# Designing a minibinder against a cytochrome c-552/4 domain

The target was a cytochrome c-552/4 domain-containing protein from Acidobacteriota. Its site joined two mostly helical stretches, rich in lysine and methionine, with a lysine near the chain's end.

Target sequence: MKASYGLVAGAFLLAAVGSSNAQHSYIGAEKCKMCHKLQYDSWLTTRHAKATETAKASTKWKFDASCLSCHATNKDEALSGVQCEACHGPGSDYKTMSIMKDREKAVANGLIIPTQETCNSCHDGKDHHKPVKFDRELVHAHKK

Starting binder, 70 residues: PKEPTPEELKEYLDFFEDYEDEEEIREFFRYMYESSEEEYSFAKPDWVKTEEDMDRLMEQVLRRRRELRA

A model of the two together, with the target as the first chain:
């Protein structure tokens, strides 16, 4: 427990202490649910949502930290599964309504609109990471 | 009973924790009431049907937030 707080505090302190690399922070899928409940609920039923559990349960592949780049979000086991921000980027600066309702502002503040390249970062054809063709319906539902 | 559950209230408070301005929070609730955009499907209590209901929800969230920050 204390080590977890120290890591989080350390990360925020580094970002706040004037790092020349301004970084957006991950906020977690629960905060995305506030405005994107349809997307969140449908994503929750997918294998992406269970990716960390799947990696930990594997009898064929040994689970270690190297799995987290594709079986978690931000390489962070506490951000379990391949969450919204794994594809859309960290949301701290685009989650507010004044930014989020304006697509150009949201992109300027870290929102990523996924492409085939986004999928390829994990679905690269190595080992069990089979390639996939980009299809926006594969990872969550969309309102009609 | 037109009140958010403790769980619903906690979710709003957590979401607004890093907001600096109550007016931004008020804009959020206004947009939640007014928006029909395809990409939004707001998690809101089932009893919120009218603008008055939305205002009631908003004021309860803001009141609790002020209490916790005092």
């Amino acid at each position: 427990m204390k080590a977890s707080y120290g890591l989080v505090a350390g990360a925020f302190l580094l970002a706040a202490v004037g790092s020349s690399n301004a970084q957006h922070s991950y906020i977690g899928a629960e905060k995305c649910k506030m405005c994107h409940k349809l997307q969140y609920d449908s994503w929750l039923t997918t294998r992406h949502a269970k990716a960390t559990e799947t990696a930990k349960a594997s009898t064929k592949w040994k689970f270690d930290a190297s799995c987290l780049s594709c079986h978690a979000t931000n390489k962070d086991e506490a951000l379990s599964g391949v969450q919204c921000e794994a594809c859309h980027g960290p949301g701290s600066d685009y989650k507010t309504m004044s930014i989020m309702k304006d697509r150009e502002k949201a992109v300027a503040n870290g929102l990523i609109i996924p492409t085939q390249e986004t999928c390829n970062s994990c679905h690269d054809g190595k080992d069990h990471h089979k390639p996939v063709k980009f299809d926006r319906e594969l990872v969550h539902a969309h309102k009609k | 009973p037109k009140e958010p559950t403790p769980e619903e209230l906690k979710e709003y408070l957590d979401f607004f924790e890093d907001y600096e301005d109550e007016e931004e929070i008020r804009e959020f609730f206004r947009y939640m009431y007014e928006s029909s955009e395809e990409e939004y499907s707001f998690a809101k209590p089932d009893w919120v049907k009218t603008e008055e209901d939305m205002d009631r929800l908003m004021e309860q969230v803001l009141r609790r937030r002020r209490e916790l920050r005092a």

All structures and binding outcomes here were computed, not measured.

At the start, the binder's first helix lay against target Lys31, Lys33 and Met34, and its second against target Met97 and Lys101. The following loop, including binder Tyr40 to Ala43, ran along target Met34 to Gln39. Each replacement below was made in the binder, starting from the best design so far.

## 1. Positions 37 and 42

With Glu37 to His and Phe42 to Val in place, the binder was predicted to underperform the starting design. It had no reliable pose. Phe42 had rested on target Cys35 and Met97, while Glu37 only grazed target Lys143. Valine may have been too small to cover that hydrophobic patch, though neither replacement was tested alone.

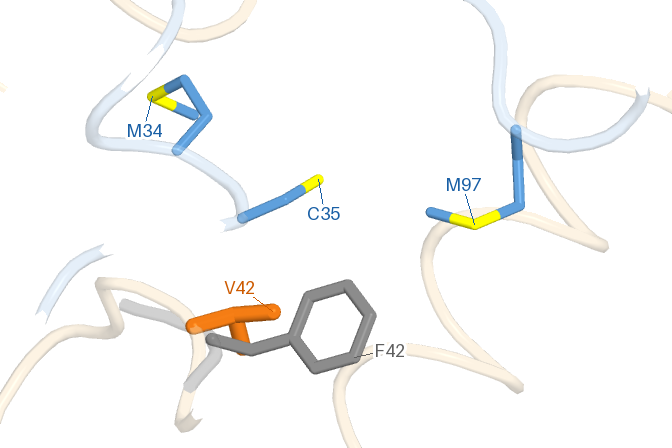
Phe42 to Val near target Met34, Cys35 and Met97, with the old side chain gray, the new one orange and target residues blue. Throughout, dashed lines are the polar contacts of just the one model drawn; only those that persist from model to model count as bonds in the text.

## 2. Positions 11, 19, 40 and 55

Next came a binder carrying Glu11 to Met, Tyr19 to Phe, Tyr40 to Phe and Asp55 to Glu, which roughly matched the starting design in predicted binding. Met11 traded a salt bridge with target Lys33 for packing on target Met34. Both new phenylalanines gave up hydrogen bonds to the target backbone, although Phe40 added contact with target Met97 and Lys101. Position 55 stayed off the interface. Gains and losses may have cancelled.

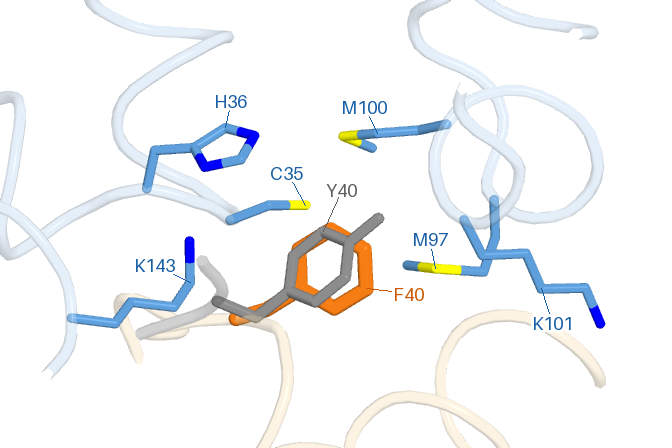
Tyr40 to Phe among target Cys35, His36, Met97, Met100 and Lys101.

## 3. Position 38

Consider Glu38 to Asp. It left predicted binding essentially unchanged. Glu38 had leaned on target Lys143, whereas the shorter Asp38 hydrogen-bonded to it through the backbone. Binder Glu39 lost its backbone bonds to target His36 and Gln39, suggesting some tolerance in this part of the loop.

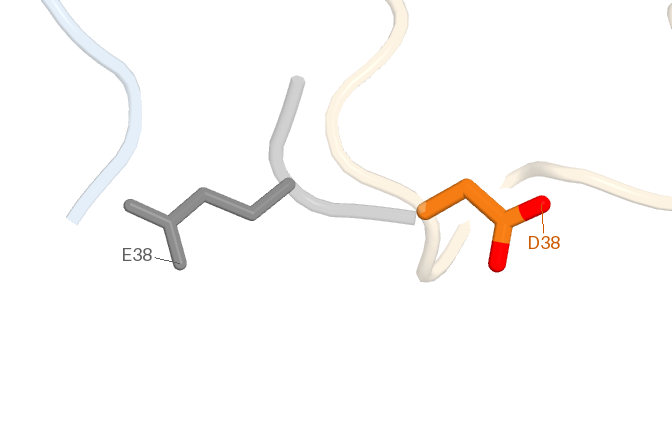
Glu38 to Asp, with the old binder laid onto the new pose and no target residue close enough to draw.

## 4. Positions 18 and 39

With Asp18 to Ser and Glu39 to Trp, the binder was expected to perform about as well as the starting design. Ser18 exchanged a salt bridge with target Lys95 for a hydrogen bond. Trp39 kept the bonds to target His36 and Gln39, plausibly because they used the binder's backbone.

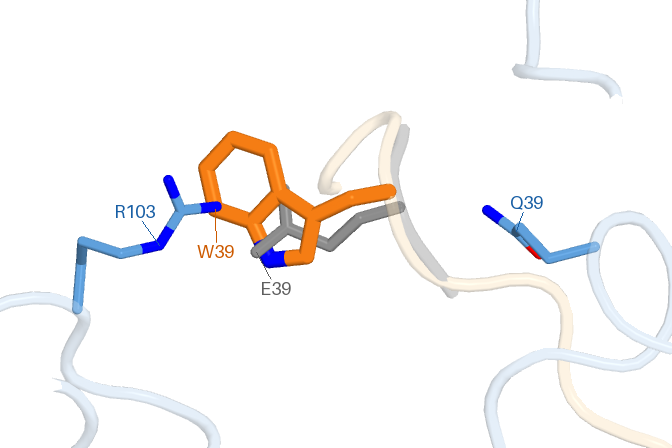
Glu39 to Trp beside target Gln39 and Arg103.

## 5. Positions 18, 19, 27 and 28

A binder carrying Asp18 to Ala, Tyr19 to Trp, Glu27 to Asn and Phe28 to Glu fell far below the starting design in predicted binding. The model could not place it confidently. The replacements removed the acids paired with target Lys95 and Lys101, enlarged the ring on target Thr96, and put a charge where Phe28 had covered target Cys35 and Met97. Any of these could have contributed.

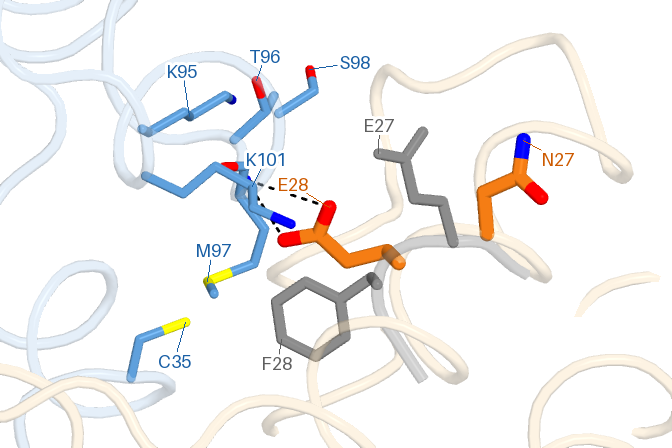
Phe28 to Glu and Glu27 to Asn near target Cys35, Lys95, Met97 and Lys101.

## 6. Position 41

Take Ser41 to Thr. It made little difference to predicted binding. Threonine retained the hydroxyl group and the hydrogen bonds to the backbone of target Cys35, Lys37 and Leu38. It lost a bond to target Gln39 but touched target Lys143, so there seemed to be room for its extra methyl group.

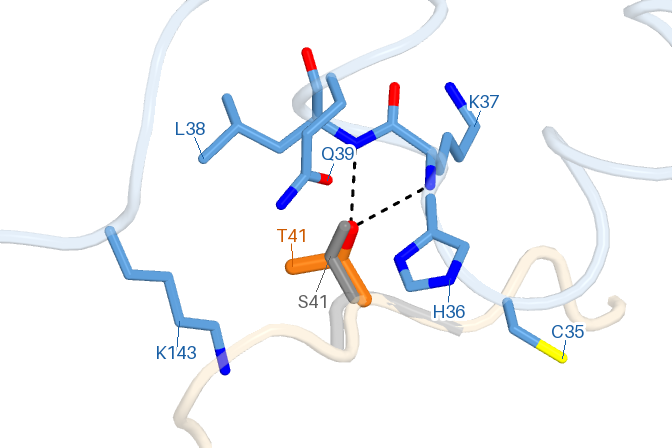
Ser41 to Thr alongside target Cys35, Lys37, Leu38, Gln39 and Lys143.

## 7. Positions 10, 15, 28 and 40

With Lys10 to Arg, Phe15 to Tyr, Phe28 to Asn and Tyr40 to Phe, the binder was predicted to outperform the starting design. Arg10 formed a salt bridge with target Glu30, where lysine had made no lasting contact. Tyr15 left target Lys31 but packed on target Lys95 and added a hydrogen bond to its backbone. Asn28 stayed on target Met97, and Phe40 on target His36 and Met100, though both left target Cys35.

The new polar contacts may explain the gain, but none was isolated. All four replacements were carried forward.

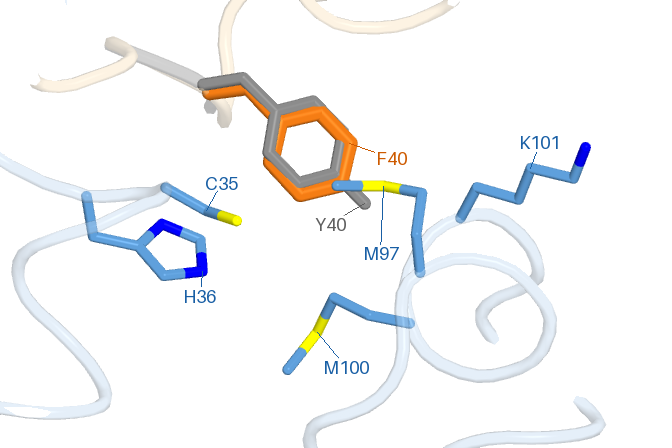
Tyr40 to Phe beside target Cys35, His36, Met97, Met100 and Lys101.

## 8. Positions 19, 24, 37 and 38

This binder carried Tyr19 to Phe, Glu24 to Asp, Glu37 to Lys and Glu38 to Phe, and its predicted binding was far weaker than that of design 7. No dependable pose emerged. Tyr19 had bonded to the backbone of target Met97, and Glu24 had brushed target Thr96 and Ser98. Removing both acids near target Lys143, and making one a lysine, may have introduced repulsion.

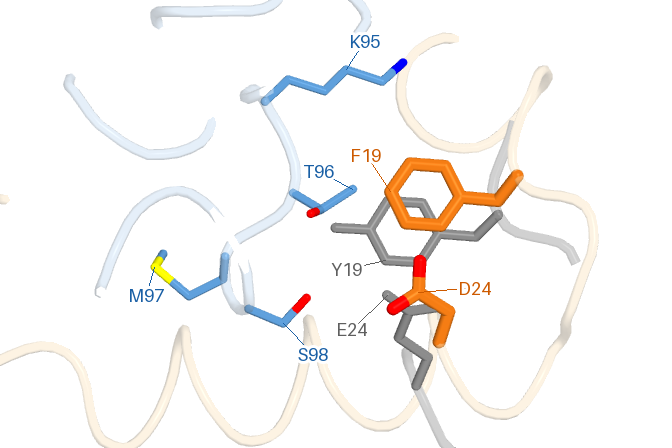
Tyr19 to Phe and Glu24 to Asp near target Lys95, Thr96, Met97 and Ser98.

## 9. Positions 14 and 27

Now consider Asp14 to Asn with Glu27 to Thr. The pair improved predicted binding over design 7 and was kept. Asn14 lightly touched target Glu30 as well as Lys31, while position 27 had no stable contact before or after. Elsewhere, binder Glu11 gained packing on target Met34, and binder Tyr15 and Glu17 on target Lys31, while Tyr19 lost its hydrogen bond. The first helix may have settled more closely, but the replaced residues' own contacts explained little.

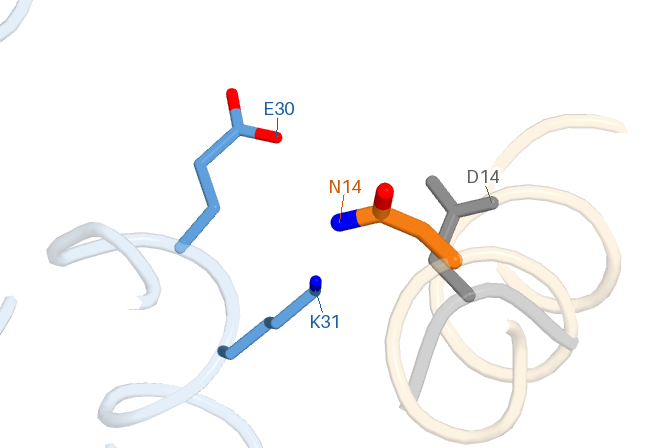
Asp14 to Asn beside target Glu30 and Lys31.

## 10. Positions 11, 17, 37 and 42

With Glu11 to Val, Glu17 to Gln, Glu37 to His and Phe42 to His, the binder was predicted to fall far short of design 9. Its placement was uncertain. The salt bridges to target Lys33 and Lys31 could no longer form, and a more polar ring replaced the one covering target Cys35 and Met97. Both effects could have mattered.

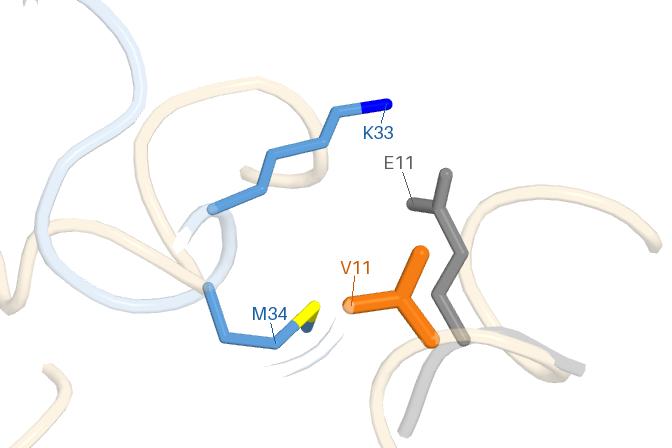
Glu11 to Val near target Lys33 and Met34, with the variant laid onto the earlier design's pose.

## 11. Positions 15, 40, 43 and 68

Next was a binder carrying Tyr15 to Phe, Phe40 to Tyr, Ala43 to Pro and Leu68 to Ala, with far poorer predicted binding than design 9. It lacked a convincing pose. Ala43 had paired its backbone with that of target Met34, and proline, having no amide hydrogen, could have disrupted this. The hydroxyl at binder position 15, near target Lys95, also disappeared. Leu68 had lain outside the interface.

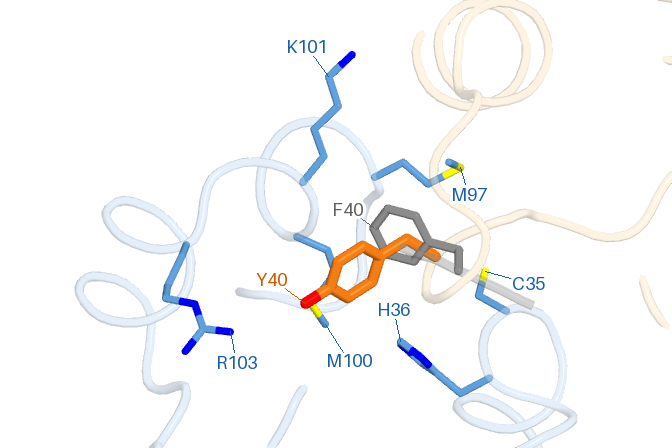
Phe40 to Tyr among target Cys35, His36, Met97, Met100 and Lys101.

## 12. Position 39

Let's turn to Glu39 to Asp. It sharply weakened predicted binding relative to design 9. Glu39 had by then no persistent contact, whereas Asp39 gained backbone bonds to target His36 and Gln39 and a salt bridge with target Arg103. Binder Asn28 lost its bond to the backbone of target Met97, but the contacts did not readily explain so large a drop.

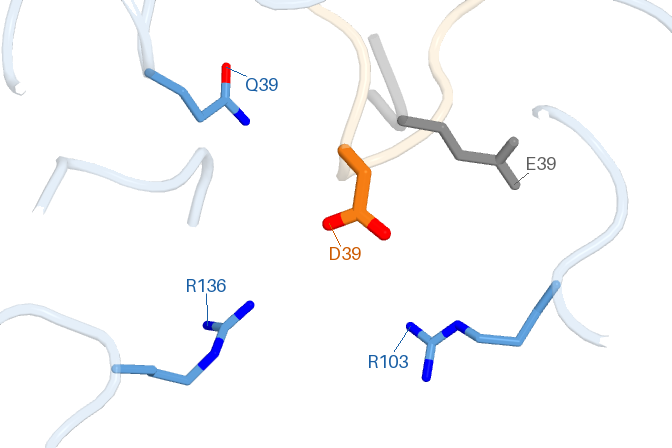
Glu39 to Asp near target Gln39, Arg103 and Arg136.

## 13. Positions 10, 17, 37 and 38

With Arg10 to Ser, Glu17 to Ala, Glu37 to Ala and Glu38 to Gln, the binder was expected to do far worse than design 9. Ala37 and Gln38 both hydrogen-bonded to target Lys143 through their backbones. Ser10 and Ala17, however, no longer reached target Glu30 and Lys31, and binder Glu11 slipped off target Met34. Losing those salt bridges probably loosened the first helix.

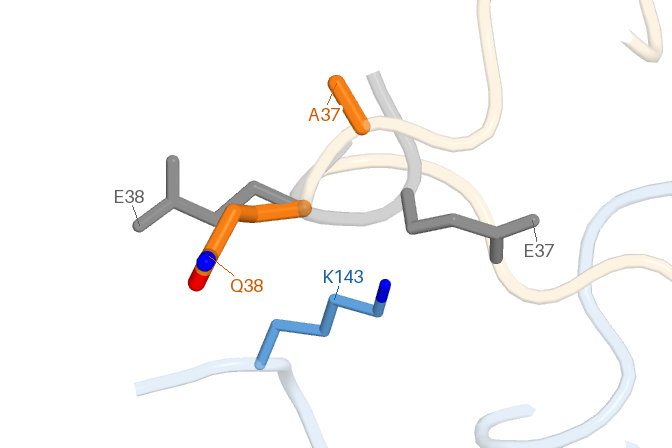
Glu38 to Gln and Glu37 to Ala beside target Lys143.

## 14. Positions 10, 14, 15 and 40

Here the binder carried Arg10 to Lys, Asn14 to Asp, Tyr15 to Phe and Phe40 to Tyr, and it trailed design 9 by a wide margin in predicted binding. These starting residues gave up the salt bridge to target Glu30, a bond to the backbone of target Lys95 and another to target Lys143. Binder Glu17 also left target Lys31. New contacts from binder Ser35 and Ser41 apparently could not compensate.

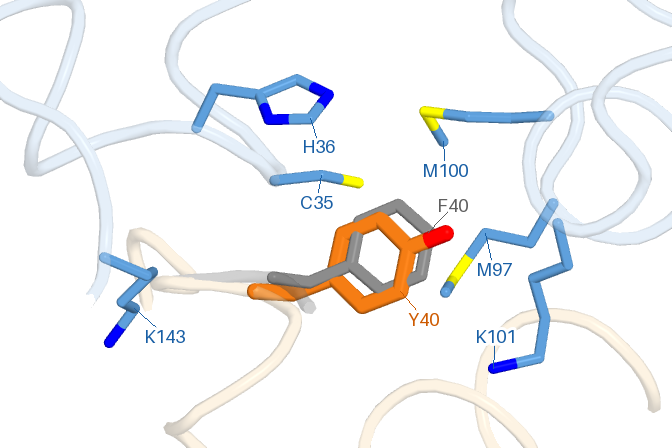
Phe40 to Tyr near target His36, Met97, Met100, Lys101 and Lys143.

## 15. Positions 17 and 28

Take Glu17 to Gln together with Asn28 to Lys. They greatly reduced predicted binding compared with design 9, leaving no trustworthy pose. Glu17 had paired with target Lys31, and Asn28 had packed on target Met97 and bonded to its backbone. Both replacements made the binder more positive, which probably suited this lysine-rich site poorly.

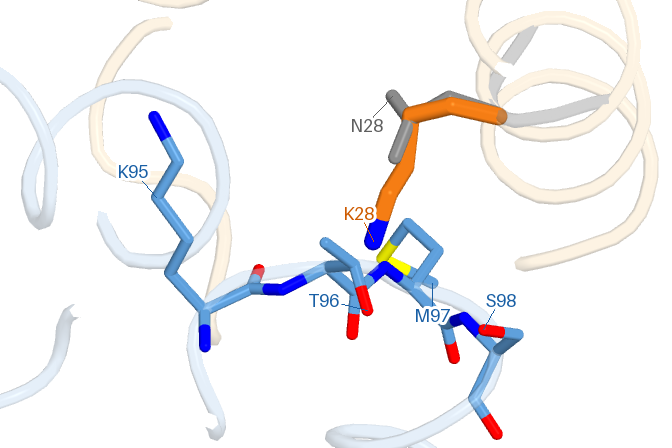
Asn28 to Lys near target Lys95, Thr96, Met97 and Ser98, with the variant laid onto the earlier design's pose.

## 16. Position 19

With Tyr19 to Phe alone, the binder was predicted to outperform design 9, and the replacement was kept. Tyr19 had packed only on target Thr96, whereas Phe19 also met target Lys95. Binder Asn14 gained packing on target Lys31, and binder Met32 on target Met97.

The hydroxyl had already lost its partner, so removing it probably cost little. In designs 2 and 8, the same replacement had removed a working hydrogen bond and come with other changes.

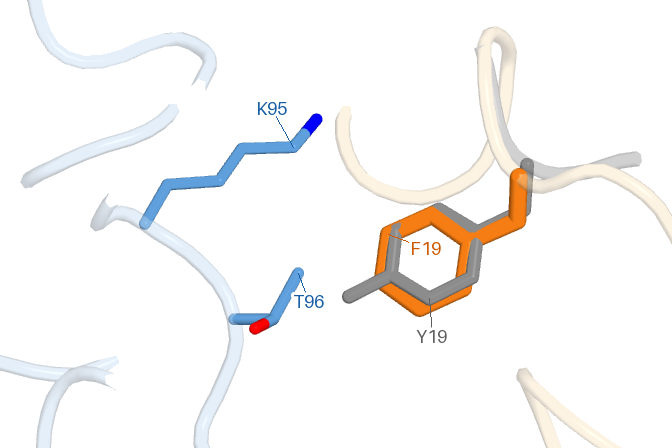
Tyr19 to Phe beside target Lys95 and Thr96.

## 17. Position 32

The binder carrying Met32 to Lys was predicted to bind far less well than design 16. The model found no secure placement. Met32 had packed against target Met97, so a charged group was probably unwelcome at this hydrophobic contact, although it might also have disturbed the binder's fold.

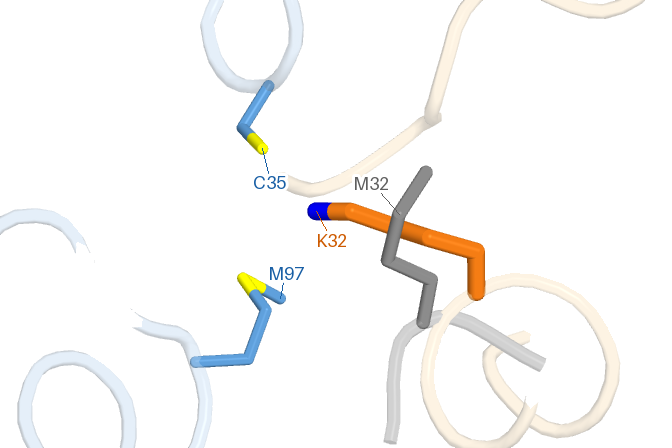
Met32 to Lys near target Cys35 and Met97.

## 18. Positions 19, 31, 39 and 42

Consider Phe19 to Ile, Tyr31 to Arg, Glu39 to Ala and Phe42 to Leu. Together they lowered predicted binding relative to design 16. Ile19 only skimmed target Thr96, Leu42 lost target Met97, and Ala39 remained peripheral. Arg31 kept contact with target Met97 but brought a positive charge close to target Lys101, on which the tyrosine had packed. Reduced aromatic packing and repulsion were both plausible causes.

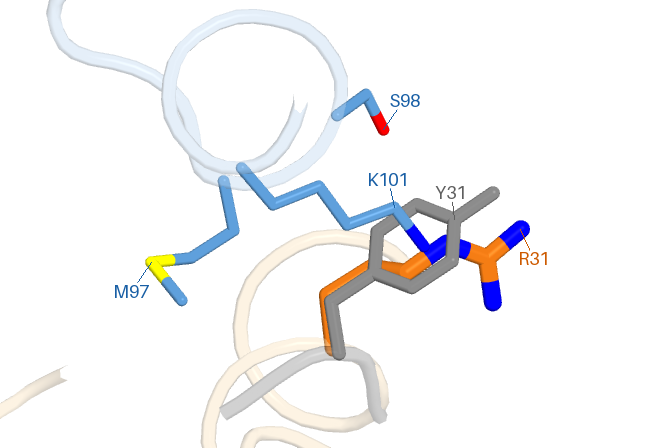
Tyr31 to Arg beside target Met97, Ser98 and Lys101.

## What the predictions favored

Design 16 was the best overall, with a confidently modelled interface and far better predicted binding than the start. It carried Lys10 to Arg, Asp14 to Asn, Phe15 to Tyr, Tyr19 to Phe, Glu27 to Thr, Phe28 to Asn and Tyr40 to Phe.

Final sequence: PKEPTPEELREYLNYFEDFEDEEEIRTNFRYMYESSEEEFSFAKPDWVKTEEDMDRLMEQVLRRRRELRA

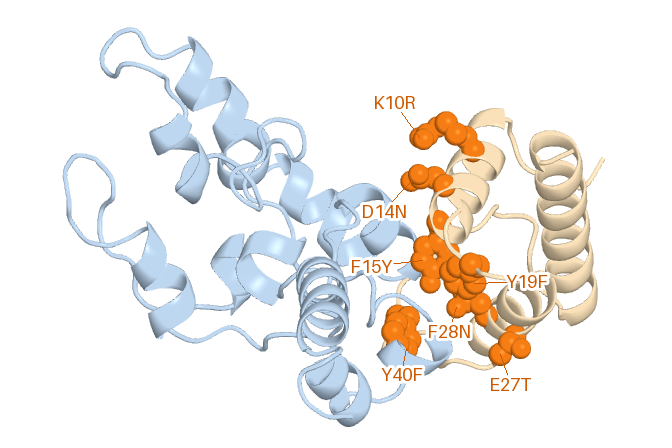
The whole final complex, with the target pale blue, the binder pale orange and side chains that differ from the start as orange spheres.

Along the first helix and adjoining loop, the predictions favored complementary charges: binder Arg10 opposite target Glu30, and binder Glu11, Glu17 and Asp18 opposite target Lys33, Lys31 and Lys95. Binder Tyr12 and Tyr15 covered target Met34, while Tyr15 and Phe19 packed on target Lys95.

Around target Met97, they favored uncharged side chains: small polar Asn28, hydrophobic Met32, and aromatic Tyr31, Phe40 and Phe42. The binder's loop needed to follow the target backbone, with Ser or Thr at position 41 and Ala at 43.

The clearest replacements to avoid, each tested alone, were Met32 to Lys and Glu39 to Asp. Combined replacements gave less direct warnings against adding positive charge near the target's lysines, removing the first helix's salt bridges, replacing Phe42 or putting proline at binder position 43.